User: The target is the recombination protein NinB: MTKQTYLLRSEAIRNNAIDTILSLPLDDKSPHEIHVKEPKRTKAQNDRLWPMLQDVSRQVLWHGQRLAPEDWKDIFTALWLKTKKLEQRIVPGIDGGVVLLGVRTSKMRKASMTELIEIMFWFGAERNVRWSDDSRREYEWAQRTGKAA

The starting binder is a nanobody: QVQLQESGGGLVQAGGSLRLSCAASGRIDSIKTMGWFRKAPGKEREFVAAISLLFGFTYYADSVKGRFAFSRDNAKNTVYLQMNSLKPEDTAVYYCVAKRKFFFGPEEAELWDYWGQGTQVTVSS

Predicted starting complex, target first:
Amino acid sequence: MTKQTYLLRSEAIRNNAIDTILSLPLDDKSPHEIHVKEPKRTKAQNDRLWPMLQDVSRQVLWHGQRLAPEDWKDIFTALWLKTKKLEQRIVPGIDGGVVLLGVRTSKMRKASMTELIEIMFWFGAERNVRWSDDSRREYEWAQRTGKAA
Amino acid sequence: QVQLQESGGGLVQAGGSLRLSCAASGRIDSIKTMGWFRKAPGKEREFVAAISLLFGFTYYADSVKGRFAFSRDNAKNTVYLQMNSLKPEDTAVYYCVAKRKFFFGPEEAELWDYWGQGTQVTVSS
Repeated sequence: MTKQTYLLRSEAIRNNAIDTILSLPLDDKSPHEIHVKEPKRTKAQNDRLWPMLQDVSRQVLWHGQRLAPEDWKDIFTALWLKTKKLEQRIVPGIDGGVVLLGVRTSKMRKASMTELIEIMFWFGAERNVRWSDDSRREYEWAQRTGKAA
Repeated sequence: QVQLQESGGGLVQAGGSLRLSCAASGRIDSIKTMGWFRKAPGKEREFVAAISLLFGFTYYADSVKGRFAFSRDNAKNTVYLQMNSLKPEDTAVYYCVAKRKFFFGPEEAELWDYWGQGTQVTVSS
């Protein structure tokens, strides 16, 4: 049984959700459950870097393209690796070509995270990025955490 | 406490070059950003340039971009500002500055923790 999720953004989606509920069998022994809740943040949105990545993604065209926050995370972590003189991991693709393996930021040490945050703020200054309040809070966290190191 | 000592100012003809130096001493481990401000007569202090001590990234005010270049010598705790194609409008007292916070973007003078004594740069027409 696959879980069905409806994000009620429009009347059409609401009606589809209603039709699905109406089509479910009634079974006293094995009833279906209906859960209604507010959506949870994605794992990416819970990342400490997310506010800065969003700000850059919304404001900076990269070689004529708007990139997603996840793409920017790969760009910034690649620069961080270069500044640390660490190798970018590159592996062969299944049907040829190469794949650059990203840095897993959820497991970064606090000191490395503050370095990555500093890199993003330097980049944003150069591109006239206006930082959100959430990004400014991460700046302050990085300052406190970096001083303790 | 951090002490900043500037040198390298002087008189130069328009189109000429100067190289400013700023040596940092004291509790330099606490500093994340160094930079330069300048003060011309009758004007407010103006941000000129900043450099990340950890990464070496630089940022320049639009008025000096392409003409000024920051560099550093980590072994000597010294940063340099190479000033090329100087104009009479660049005439000012140049102050080396430093702060304990990493660079956020062009900032007002009061957000910088440490200031040198200043060195005069005069560009004759």

Where do they meet?

Advisor: On a mostly helical face of NinB, where W122, F121, I119 and Y139 offer hydrophobic surface beside the acidic E115, E118 and E126. The nanobody covers it mainly with CDR2 and CDR3. Numbering runs sequentially along each chain, with no antibody scheme. All structures and binding changes here are computed predictions, not measurements. Each design is compared with its parent, the best design so far.

User: Binder L54, in CDR2, rests against target E115. I say L54R would impair recognition of NinB. True?

Advisor: Not true; recognition is predicted to improve. R54 keeps that contact and forms salt bridges with target E115 and E118, although binder F57 loses touch with target T83. A positive charge probably suits this acidic patch better than leucine does. L54R becomes the parent.

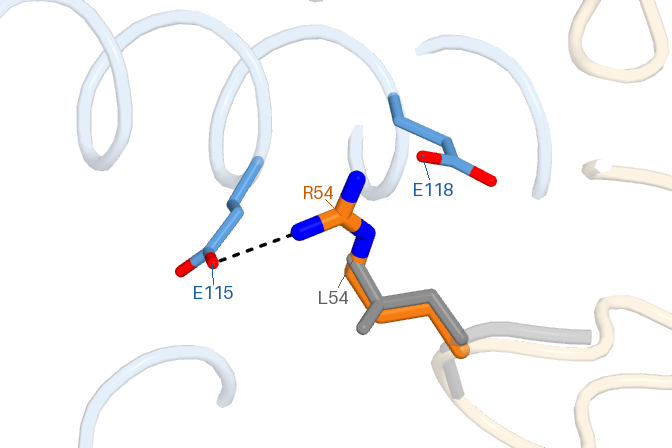
L54R beside target E115 and E118, with the old side chain gray, the new one orange and target residues blue. Dashes in these pictures mark polar contacts in a single prediction; the text follows the consensus of the predictions, so the two can differ.

User: Binder Y59, also in CDR2, lies against target W122, A125 and E126. How would you describe the impact of Y59F on binding?

Advisor: Negligible, most likely. The phenylalanine meets the same three residues in the model, suggesting that the hydroxyl adds little. The parent stays.

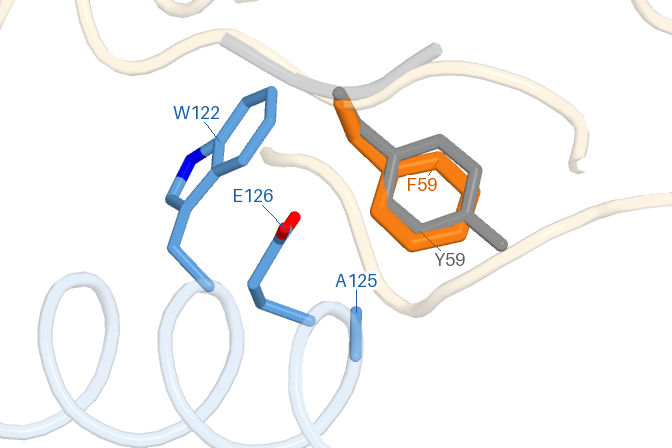
Y59F with target W122, A125 and E126.

User: Binder F55, in CDR2, contacts target T83, E115, E118 and I119. Is the F55Y variant a stronger binder than the parent, or a weaker one?

Advisor: A weaker one, by prediction. Y55 retains only T83 and E118, and binder R54 loses its salt bridge to E118. The added hydroxyl may fit poorly here, shifting the ring and disturbing its neighbor. The parent keeps F55.

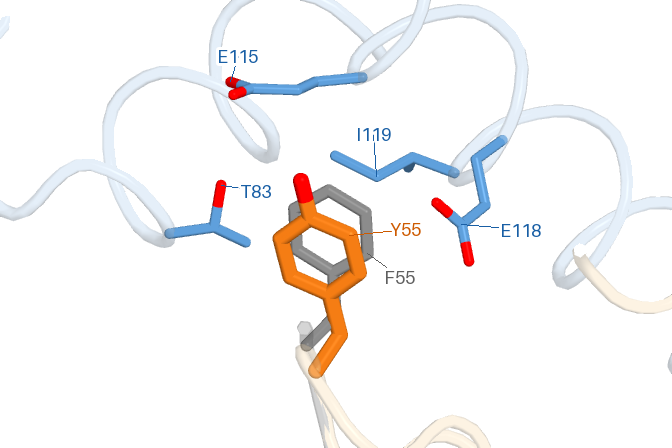
F55Y with target T83, E115, E118 and I119.

User: Back to binder Y59, on target W122, A125 and E126. What verdict would you give Y59D?

Advisor: Strongly unfavorable; predicted binding falls steeply, and the model cannot settle on a binding pose. Aspartate would bring a negative charge close to target E126, so repulsion is a plausible cause. The mutation is dropped.

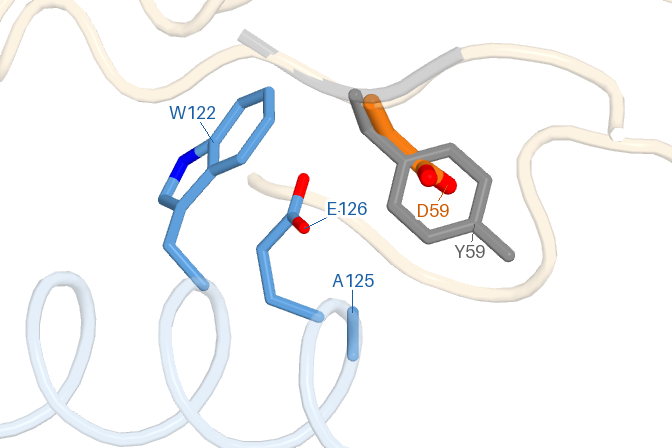
Y59D overlaid on the parent's pose, with target W122, A125 and E126.

User: Binder T33, in CDR1, only grazes target W122, while R54 pairs with target E115 and E118. T33R/R54K would impair recognition. True?

Advisor: True, and severely, according to the prediction. No reliable complex emerges. Arginine may be too bulky at 33, or lysine may not reproduce arginine's pairing at 54, but their effects cannot be separated. Neither is kept.

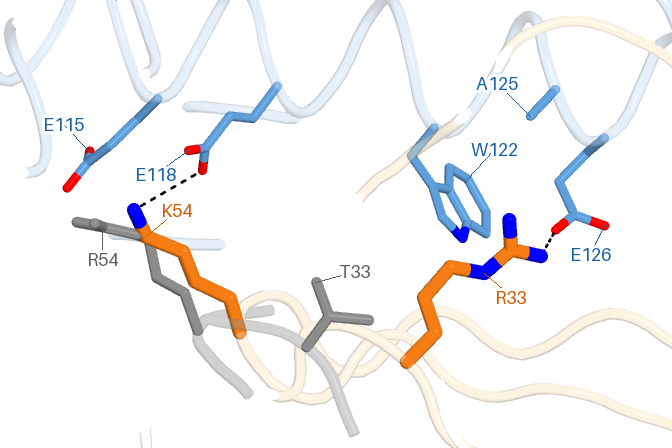
T33R/R54K with target E115, E118, W122, A125 and E126.

User: What impact would Y59R have, replacing the binder's ring on target W122, A125 and E126?

Advisor: Probably next to none. In the model, R59 leaves W122 and E126 but stays against A125 and hydrogen-bonds to its backbone. The new bond may offset the lost packing, and no salt bridge forms with E126. The parent keeps Y59.

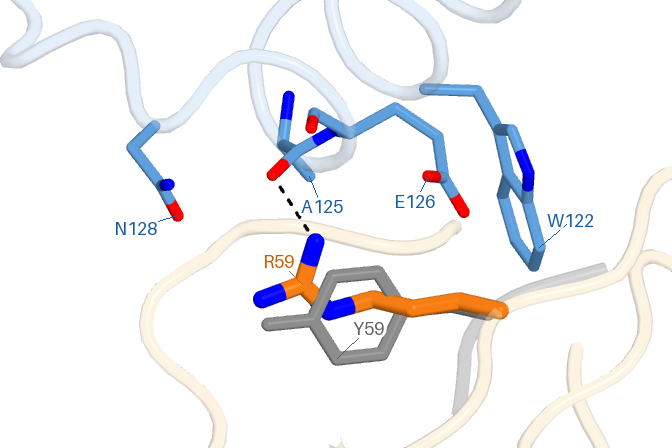
Y59R with target W122, A125, E126 and N128.

User: Binder I51, in CDR2, makes only glancing contact with target W122. Does I51E bind more strongly than the parent, or more weakly?

Advisor: Neither; it is predicted to bind about equally. E51 is just as marginal to W122, so its charge presumably stays clear of the acidic target surface. The parent is unchanged.

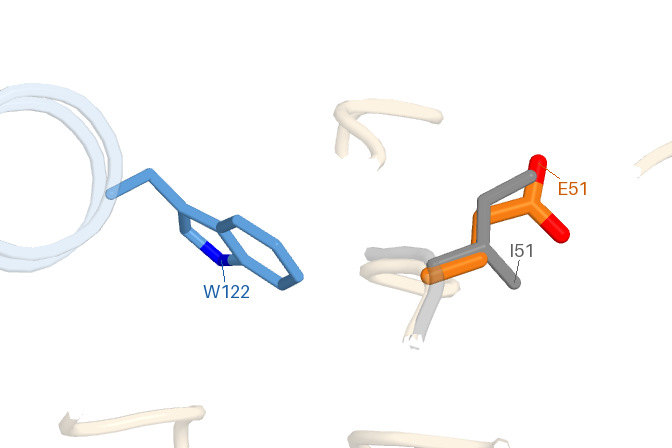
I51E with target W122.

User: In CDR2, binder S52 sits against target W122, and T58 just brushes target W122 and E126. What is your verdict on S52E/T58K?

Advisor: Very unfavorable; computed binding drops sharply, leaving no trustworthy pose. Glutamate at 52 could crowd W122 and repel the nearby target E118, though the lysine may share responsibility. Both are discarded.

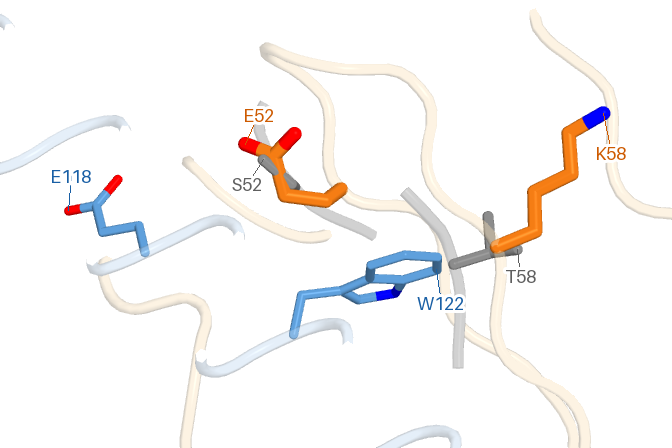
S52E/T58K with target E118 and W122.

User: Binder R54 has its salt bridges to target E115 and E118. R54M would impair recognition. True?

Advisor: True, the model expects recognition to suffer. M54 still lies against E115, and binder F57 regains target T83, but both salt bridges are gone. Methionine is long and flexible yet uncharged, which suggests that arginine's charge matters. R54 stays.

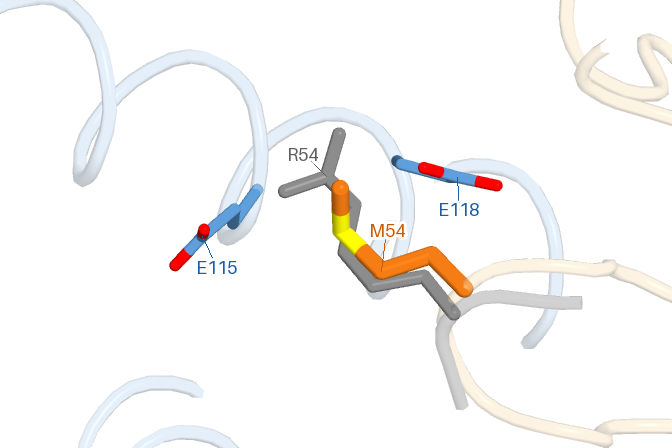
R54M with target E115 and E118.

User: R54H/F55E replaces that binder arginine along with the ring touching target T83, E115, E118 and I119. How would you describe its impact?

Advisor: Heavily negative, most likely, with no dependable pose predicted. Histidine is mostly uncharged, and glutamate would face two target carboxylates, so the pair may trade attraction for repulsion. Their separate shares are unknown, and the parent stands.

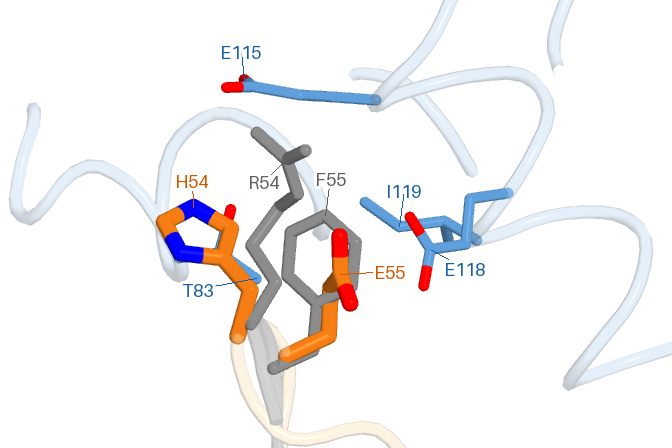
R54H/F55E overlaid on the parent's pose, with target T83, E115, E118 and I119.

User: In CDR3, binder F102 nestles among target E118, F121, Y139, A142 and Q143, with backbone hydrogen bonds to Y139 and Q143. Is F102R stronger or weaker than the parent?

Advisor: Far weaker in the prediction, which finds no convincing way to dock it. Despite the nearby E118, this pocket is largely hydrophobic, and burying a long, charged side chain there is probably costly. The mutation is not kept.

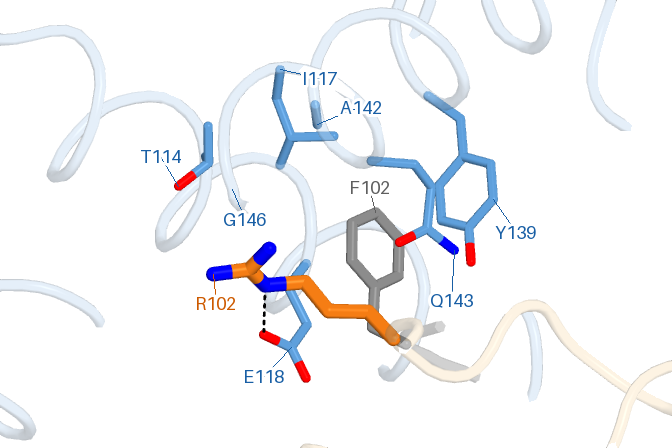
F102R with target T114, I117, E118, Y139, A142, Q143 and G146.

User: Binder R54 pairs with target E115 and E118, and Y59 covers target W122, A125 and E126. What verdict would you give R54L/Y59Q?

Advisor: Strongly unfavorable; modelled binding falls a long way, and the pose becomes uncertain. Restoring leucine gives up the salt bridges, while glutamine removes a ring from W122. Either loss, or both together, could be responsible. The parent stays.

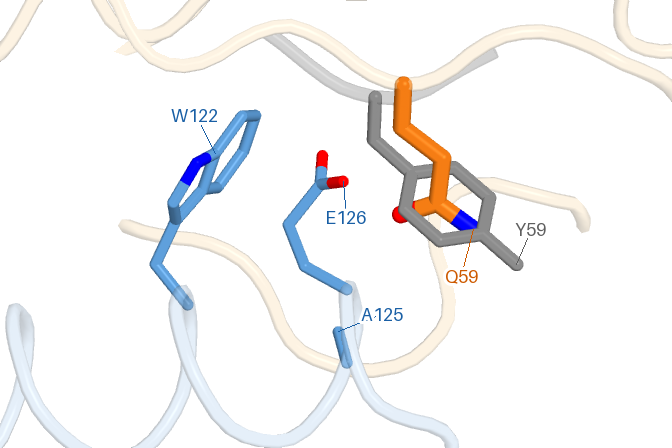
Y59Q, from the R54L/Y59Q design, with target W122, A125 and E126.

User: Binder T33 hardly reaches target W122. T33G would impair recognition. True?

Advisor: True; the predicted loss is large, and no credible pose remains. So light a contact does not explain it. Glycine may loosen CDR1 or remove support for the neighboring loops. T33 is retained.

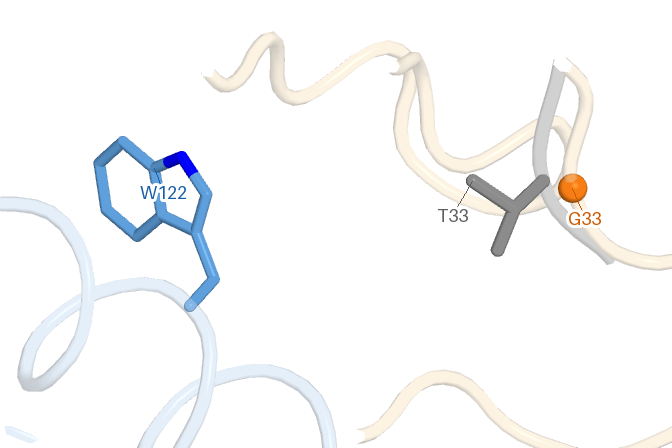
T33G with target W122.

User: What impact would R54F/T58G have? Binder R54 bridges to target E115 and E118, while T58 only skims target W122 and E126.

Advisor: A very negative one, most likely; the model cannot place this binder with confidence. Phenylalanine cannot form the salt bridges, and glycine may make CDR2 floppier, though neither is tested alone. Both are dropped.

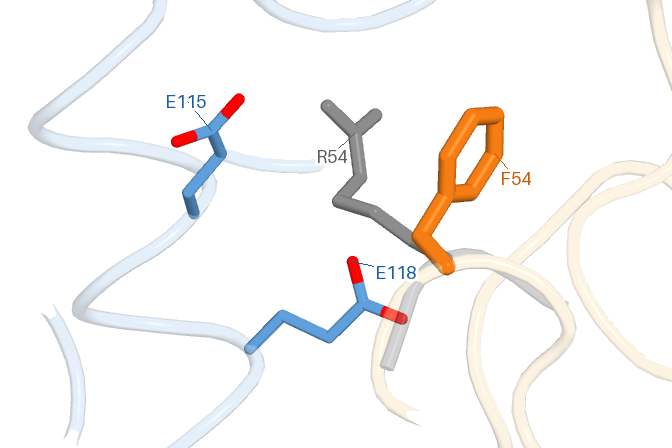
R54F, from the R54F/T58G design, overlaid on the parent's pose with target E115 and E118.

User: Take Y59Q alone, replacing the binder's ring on target W122, A125 and E126. Stronger than the parent, or weaker?

Advisor: Neither; predicted binding is about equal, although Q59 makes only faint contact with those residues. The ring therefore seems dispensable in this parent, and the loss with R54L/Y59Q more likely comes from R54L or from the combination. The parent is unchanged.

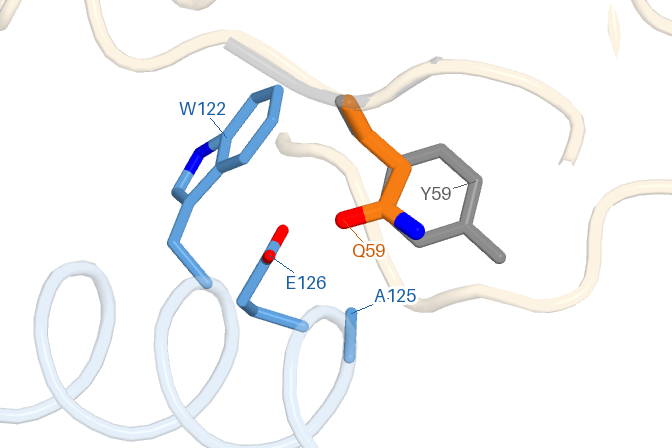
Y59Q with target W122, A125 and E126.

User: Binder F55 touches target T83, E115, E118 and I119. Binder F102 contacts target E118, F121, Y139, A142 and Q143. What is your verdict on F55L/F102I?

Advisor: Favorable; predicted binding goes up. L55 keeps E115 and E118, while I102 keeps E118, Y139, A142 and the backbone hydrogen bonds to Y139 and Q143. Binder K32, in CDR1, now rests against target Q143 and hydrogen-bonds to its side chain and backbone. Smaller hydrophobic residues may let the loops settle better, though neither mutation can be credited alone. Both join R54 in the new parent.

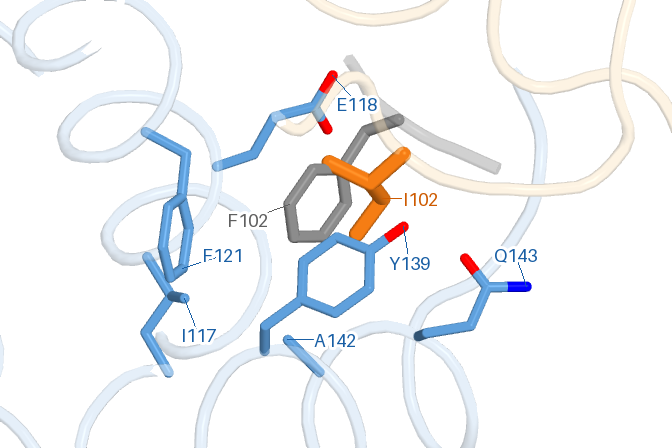
F102I, from the F55L/F102I design, with target I117, E118, F121, Y139, A142 and Q143.

User: In this parent, binder S52 hydrogen-bonds to target E118 and lies against W122, and Y59 still meets target W122, A125 and E126. S52R/Y59F would impair recognition. True?

Advisor: True; the model expects a severe loss and offers no reliable pose. Y59F alone makes little difference in the earlier parent, so suspicion falls on S52R. As with glutamate, a long side chain may not fit beside W122, whatever its charge. Neither mutation is kept.

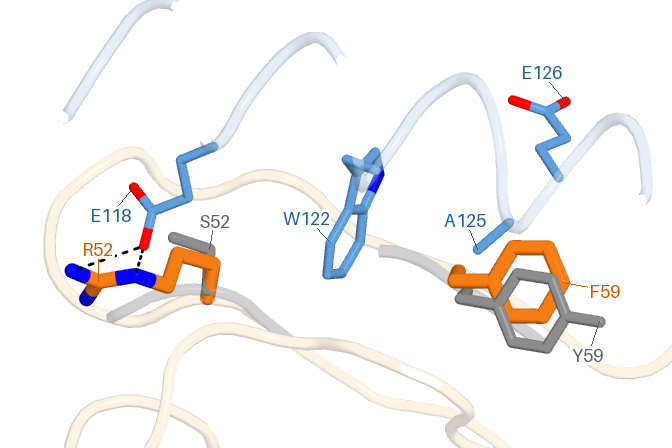
S52R/Y59F with target E118, W122, A125 and E126.

User: Binder F57, in CDR2, contacts target L79, T83, I119 and W122. How would you describe the impact of F57M?

Advisor: Positive, most likely. In the model, M57 keeps L79, I119 and W122 but not T83. Binder T33 now packs against W122, while K32 retains only its hydrogen bond to the backbone of target Q143. Flexible methionine may follow this hydrophobic surface better than a rigid ring. F57M is carried forward.

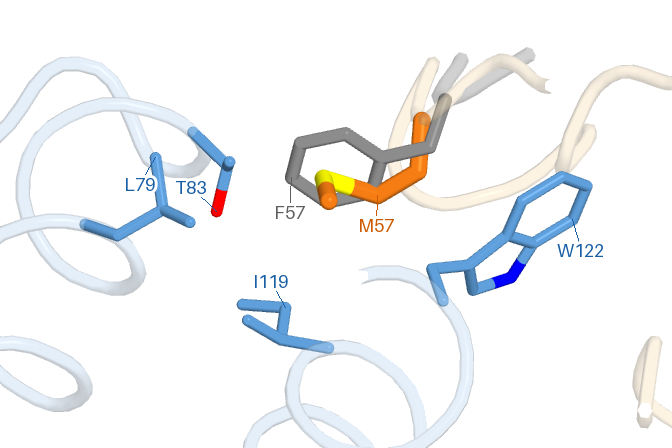
F57M with target L79, T83, I119 and W122.

User: Which design is best overall?

Advisor: L54R/F55L/F57M/F102I, which has a confidently modelled interface and is predicted to bind far better than the starting nanobody: QVQLQESGGGLVQAGGSLRLSCAASGRIDSIKTMGWFRKAPGKEREFVAAISLRLGMTYYADSVKGRFAFSRDNAKNTVYLQMNSLKPEDTAVYYCVAKRKIFFGPEEAELWDYWGQGTQVTVSS

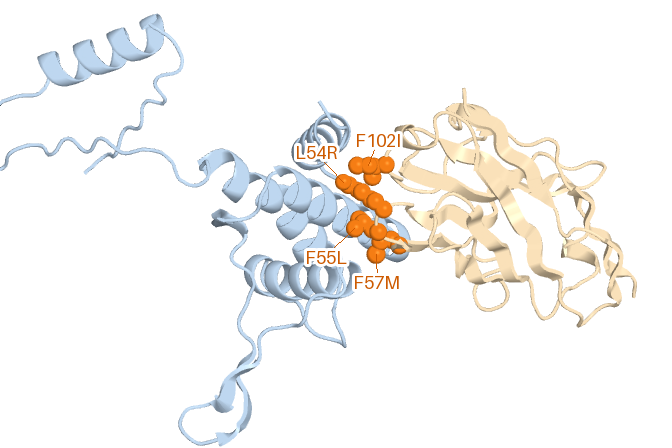
The final complex, with the target pale blue, the binder pale orange and side chains that differ from the start as orange spheres.

User: So what does NinB want from a binder?

Advisor: The predictions favor hydrophobic cover with a well-placed positive charge. Arginine is preferred at binder position 54, where it finally pairs with target E118 and hydrogen-bonds to target T114. Methionine suits binder 57, against target L79, I119 and W122. Leucine at binder 55 and isoleucine at 102 are favored as a pair.

Target W122 is also surrounded by binder T33, A50, S52, Y59 and F103. Binder F104 covers target F121, W131, R136 and Y139, and framework K65 pairs with target E126, though A50, K65, F103 and F104 are never varied.

On the binder, the predictions favor keeping threonine at 33 and a small residue at 52, the latter inferred from double mutations. Position 59 accepts phenylalanine, arginine or glutamine, and 51 tolerates glutamate, all without gain. They argue against losing the charge at 54, and against glycine at 33, tyrosine at 55, arginine at 102 and acidic side chains facing the target's glutamates, most clearly aspartate at 59.